Side-chain swaps in a minibinder against flavin reductase

The target was a flavin reductase from Pseudomonadota, possibly one domain of the full protein. Its site combined hydrophobic patches with polar loops and several arginines.

Target sequence: MTATSMSFVPFDQRQLRDVLGTFVTGVTVVTTRDADGVAHGVTVNAFSSVSLEPPLILWSQAIASRSYPAFRDSPRFAVNILAHDQIGLSQHFARSREDKFHGIAHHCGLGEVPILEGVAAHLECVQVAAYPGGDHVVYIGRVERIGRSGRAPLAFGHGEYQVVRAAQAVQAAQAAQAA

Starting binder, 66 residues in three helices: SSGLTPDEYFEEFQKLLEKIREKYSGFSEELIEDYFDLIEFLAQMGQSYTFEEVEELAEEFFKENQ

Modelled complex:
Amino acid sequence: MTATSMSFVPFDQRQLRDVLGTFVTGVTVVTTRDADGVAHGVTVNAFSSVSLEPPLILWSQAIASRSYPAFRDSPRFAVNILAHDQIGLSQHFARSREDKFHGIAHHCGLGEVPILEGVAAHLECVQVAAYPGGDHVVYIGRVERIGRSGRAPLAFGHGEYQVVRAAQAVQAAQAAQAA
Amino acid sequence: SSGLTPDEYFEEFQKLLEKIREKYSGFSEELIEDYFDLIEFLAQMGQSYTFEEVEELAEEFFKENQ
């Protein structure tokens, strides 16, 4: 195809959301503590690895989020990768409310940043870059410390929370039923 | 989303939310906060809305909860 013979077919926001939703992700709650000592957390699925050496990750925050100034201004954050049974925790930190940590089990990591209990894994990071990305900001973090529990992760795709199963385990179960 | 810096975008979005709060002030504060929770969730889980879409969603949300 040549550029001179093609017209771009536009799409609307709903079509874009539908296409993006086909990419199944994990679910994270990104946490920080601001200069006033207030803890913040926000549920996102826009998380990815970037590099192993140096150890870098990225995540994207909607600028519309009430906690945007806290993450913009805080030098440290933690990525809490939620476990399969933590839909309630995901929904809790997806809210716009101010006091999200009352009654939430956590401990403090590096820089007094909250680490949520029961998660599948966590990464403790220093923010090393921030890039405008339209209605989001993309943050790059350098990983300083990690932990994992071995628990199965929570997934999100097609606008829904999902259960992760290994593809070979599904095939083995189907073969056993056919026998 | 149209050439604003992130800080300018944040400020304009907060102004929009205050406008919505004033427009629907006849509803309970709890219901208004439930609408804000919905917008936060949709934005964070990959379903951002334009400023115009946020206003349209508010009209639908509050109509259904009269």

All structures and binding effects described here were computed, and none was measured. Each mutant was compared with the parent sequence, meaning the best design up to that point.

If Y49H was applied to the binder, predicted binding stayed about flat. The binder's loop residue Tyr49 had rested against target Arg17, which histidine only grazed. Helix 2 meanwhile gained salt bridges to target Arg66 but lost some packing, so the changes may have cancelled. The parent sequence stood.

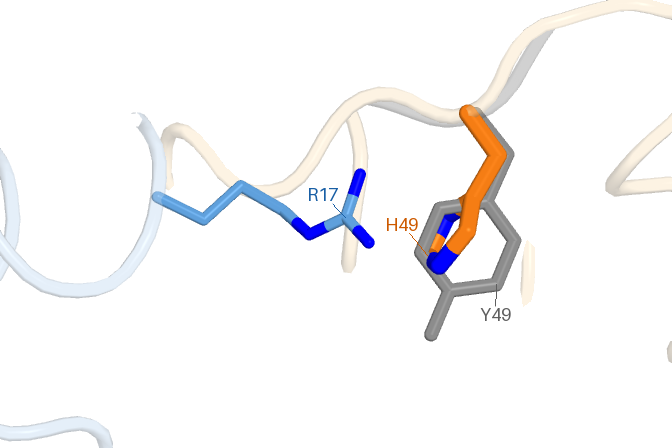
Y49H beside target Arg17, with the old side chain gray, the new one orange and the target blue. These views use one predicted model apiece and draw its polar contacts as dashes; the description keeps to bonds found in a majority of the models.

What D7I did, basically, was reduce predicted binding, and it was dropped. Asp7, in binder helix 1, had made a hydrogen bond to target Tyr68 and a salt bridge to Arg72. Isoleucine's side chain can make neither, a likely explanation, although the mutant could not be placed reliably.

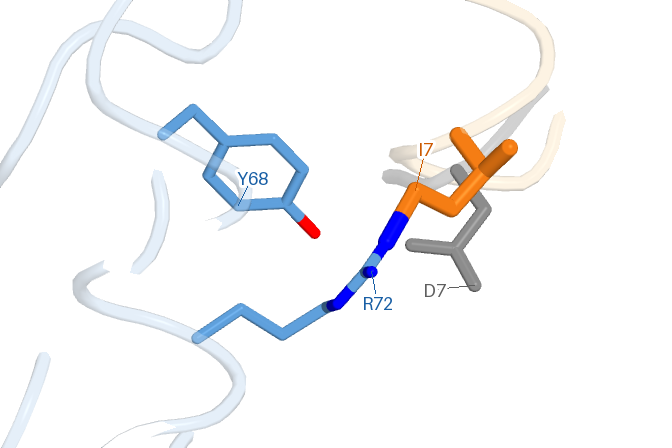
D7I with target Tyr68 and Arg72.

All told, the D37E mutant was predicted to bind more weakly and was set aside. In binder helix 2, Asp37 had paired with target Arg95 and Arg97 and hydrogen-bonded to the Ser96 backbone. The new arrangement was uncertain, but glutamate preserves the charge, so its extra length may have been the problem.

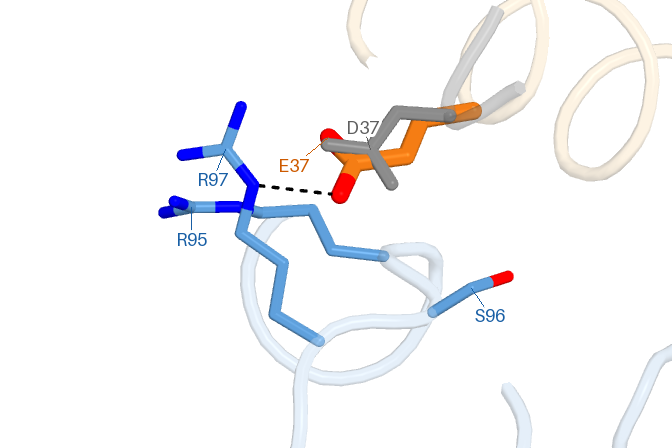
D37E with target Arg95, Ser96 and Arg97.

Y49A left the binder, by prediction, holding on about as tightly, so the parent sequence stayed. Alanine hardly reached target Arg17, while binder Phe41 shifted from target Ala94 to Phe156 and binder Gln14 gained a hydrogen bond to the target's Ala64 backbone. The tyrosine ring seemed dispensable here.

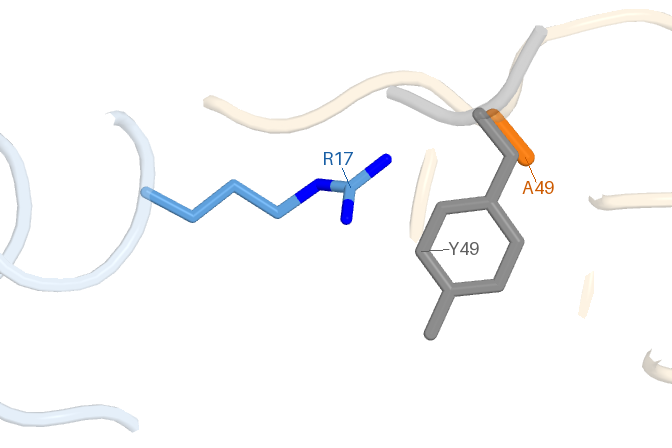
Y49A beside target Arg17.

Consider E40R. Relative to the parent sequence, predicted affinity rose, and the swap was kept. Glu40, in binder helix 2, had hydrogen-bonded to target Ser65 and the Arg66 backbone. Arginine instead bonded to target Ser96 and the Ala64 backbone and lay against Arg66, while the backbone of binder Ala43 gained a hydrogen bond to target His136. Arginine's reach and hydrogen-bond donors apparently outweighed the cost of bringing two positive charges together.

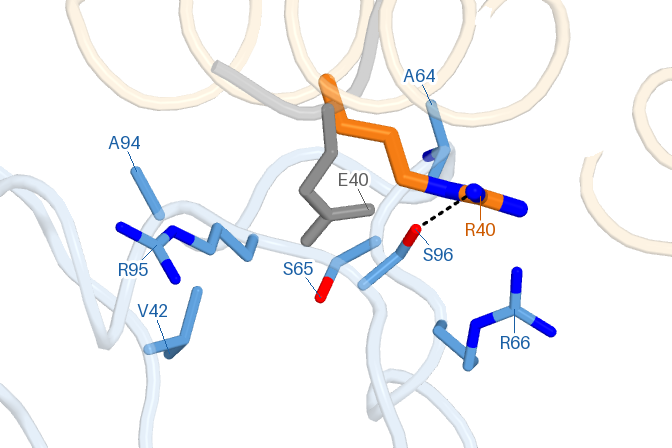
E40R among target Ala64, Ser65, Arg66 and Ser96.

When Y9L and F13L were modeled together, the complex was greatly destabilized, and neither was kept. In binder helix 1, Tyr9 had packed against target Ile63 and Asp135, and Phe13 against target Ala64. No dependable placement emerged. Leucines may cover this surface less well than aromatic rings, but the two effects could not be separated.

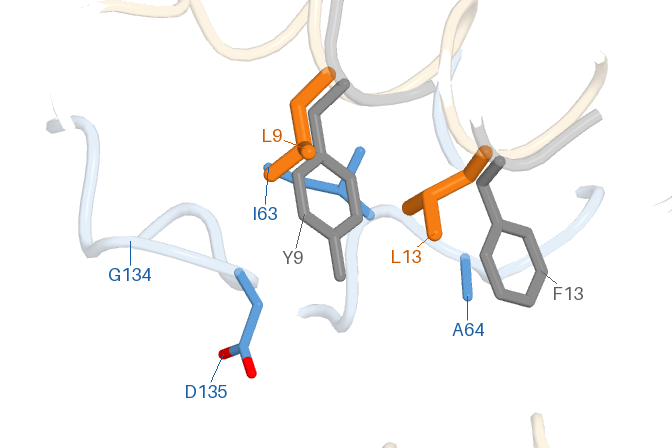
Y9L and F13L with target Ile63, Ala64 and Asp135.

If Y49H was applied to the parent sequence now carrying Arg40, predicted binding went up, and the swap was carried forward. Histidine lay against target Arg17 as tyrosine had, so the contacts did not explain the gain. The same swap had been neutral earlier, a reminder that an outcome can depend on the surrounding sequence.

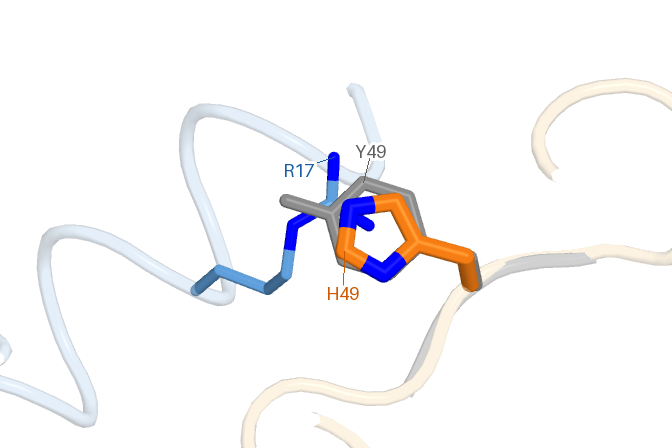
Y49H next to target Arg17.

What P6Y and Q47E did together was sharply reduce predicted binding, and both were discarded. Pro6, in binder helix 1, had nestled among target Ile63, Tyr68, Pro132 and Val137. The binder's loop residue Gln47 had leaned on target Arg17 and hydrogen-bonded to its backbone. Tyrosine may have been too bulky for proline's niche, but the mutant's position was unresolved and either swap could have contributed.

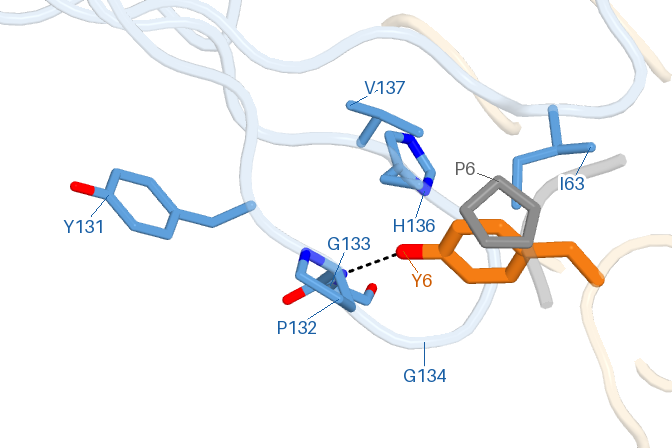
P6Y with target Ile63, Pro132, His136 and Val137.

Taken as a whole, the mutant with Q47S and E53N was predicted to bind far more weakly and was not kept. Binder Gln47 and Glu53, the latter in helix 3, had both held target Arg17. No trustworthy complex was obtained, but serine is shorter than glutamine and asparagine cannot replace glutamate's salt bridge, so either might have loosened that hold.

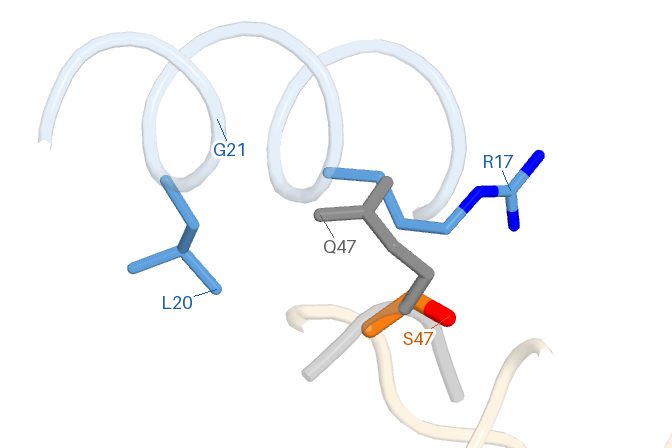
Q47S with target Arg17, Leu20 and Gly21.

P6Y alone left the binder, by prediction, attached far less tightly, and Pro6 stayed. This swap was therefore damaging even without Q47E. Again the binder found no clear placement. Plausibly, compact proline fitted the hydrophobic niche around target Ile63 and Val137, whereas a large ring crowded it.

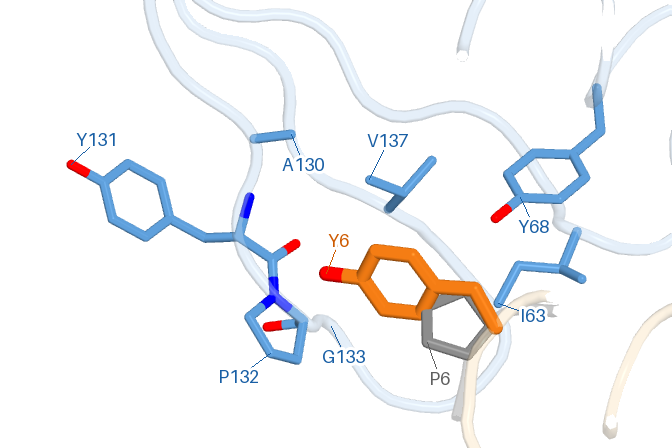
P6Y with target Ile63, Tyr68, Pro132 and Val137.

Consider E33K with H49L. Predicted affinity fell steeply, and the pair was rejected. Glu33, in binder helix 2, had formed a salt bridge with target Arg66, which lysine would be expected to repel. Leucine replaced the binder histidine that lay against target Arg17. With the resulting geometry in doubt and the swaps combined, neither could be blamed alone.

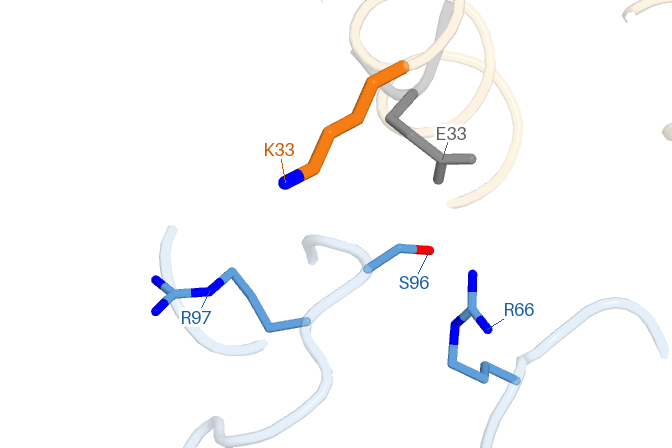
E33K with target Arg66, Ser96 and Arg97.

When Y9W and Q44N were modeled together, the complex was stabilized, and both entered the parent sequence. Binder Trp9 retained tyrosine's contacts with target Ile63 and Asp135 and added Ala64. In binder helix 2, Gln44 had simply rested on target Val42. Asn44 instead packed against target Val44 and Ala62, hydrogen-bonded to Ser65 and the Ala62 backbone, and made a backbone-to-backbone hydrogen bond with Asn45. A broader ring and a shorter, well-partnered amide could each have helped, but neither was tested alone.

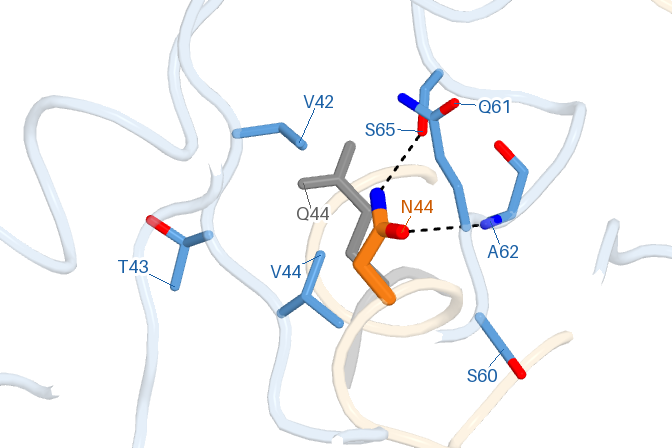
Q44N among target Val42, Val44, Ala62 and Ser65.

If F10L was applied, predicted binding went down, so Phe10 remained in binder helix 1. Its ring had covered target Ile63, Tyr68 and Pro69, whereas leucine missed Pro69. Binder Pro6 and Asp7 also lost their contacts with target Tyr68, suggesting that the ring helped seat this whole end of the helix.

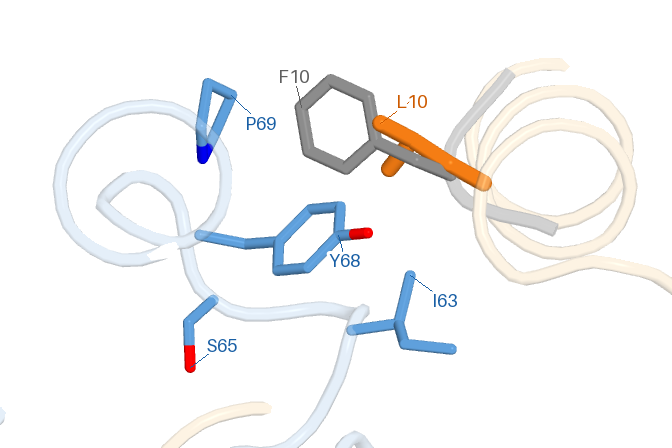
F10L with target Ile63, Tyr68 and Pro69.

What T50H did was cut predicted binding severely, and it was dropped. The binder's loop residue Thr50 had packed against target Gln13, while histidine found no lasting partner. Binder Met45 and Gln47 also lost hydrogen bonds to target Asn45 and Arg17, respectively. Threonine often caps the start of a helix, so replacing it may have unsettled the loop leading into helix 3.

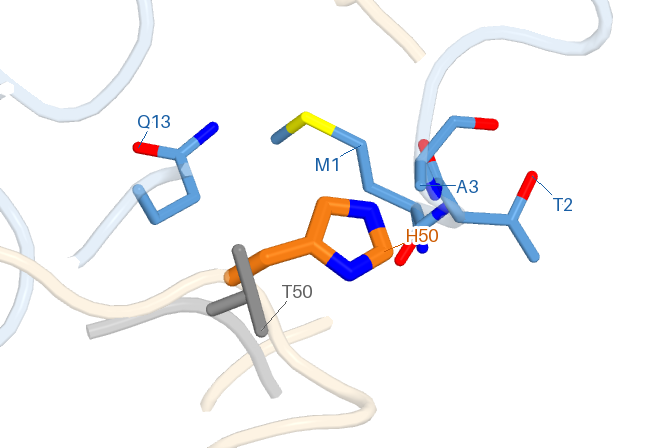
T50H with target Gln13 and the target's first three residues.

All told, the D37Y mutant was expected to bind more weakly and was passed over. In this parent sequence, Asp37 packed against target Arg95 and Ser96 and hydrogen-bonded to the serine's side chain and backbone. Tyrosine lay against target Ala94 and Arg95 without those bonds. A new salt bridge from binder Glu33 to target Arg97 apparently did not compensate. As with D37E, a short polar group seemed to suit this target loop better.

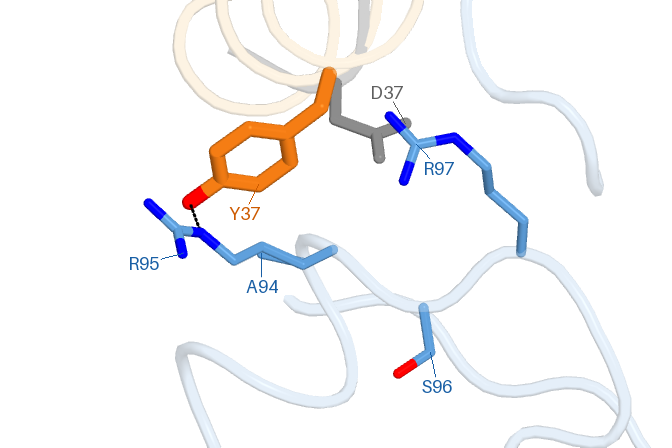
D37Y with target Ala94, Arg95, Ser96 and Arg97.

E53R left the binder with much weaker predicted binding and was not adopted. Binder Glu53 had touched target Gln13 and formed a salt bridge with Arg17. Arginine made no persistent contact, and binder Met45, Gln47 and Thr50 lost interactions too. Repulsion from target Arg17 was the likely cause, and unlike at binder position 40, no new hydrogen bonds offset it.

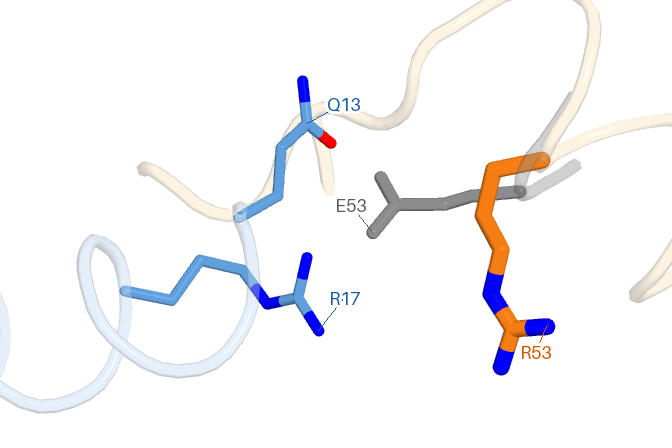
E53R with target Gln13 and Arg17.

The best design carried Y9W, E40R, Q44N and Y49H. It was predicted to bind far better than the starting binder, with a confidently modeled interface.

Final sequence: SSGLTPDEWFEEFQKLLEKIREKYSGFSEELIEDYFDLIRFLANMGQSHTFEEVEELAEEFFKENQ

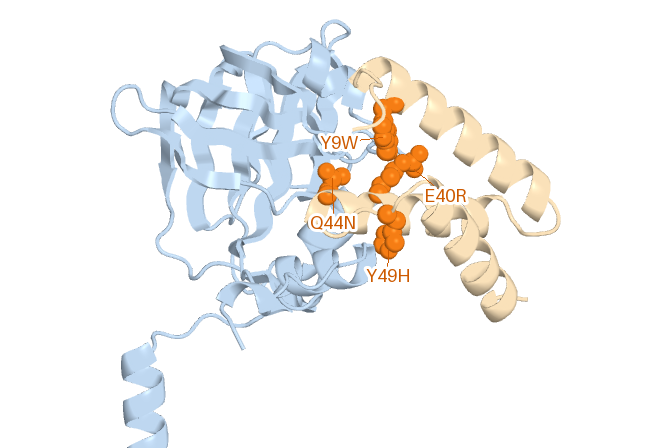
The final complex, with the target pale blue, the binder pale orange and the changed side chains as orange spheres.

For this target, the predictions favored a binder whose helix 1 covered the patch around target Ile63 and Tyr68, using compact Pro6 and aromatic rings at positions 9, 10 and 13, with Asp7 paired to target Arg72. In helix 2 they favored hydrogen bonding at a suitable reach: short Asp37, long Arg40, and Asn44, whose benefit was seen only alongside Trp9. Near target Gln13 and Arg17, they favored binder His49 (once Arg40 was present), small Thr50 and acidic Glu53. They argued against extra bulk at binder positions 6, 37 and 50, trimming the helix 1 rings to leucine, a hydrophobic replacement for Asp7, and reversing the charge of Glu53.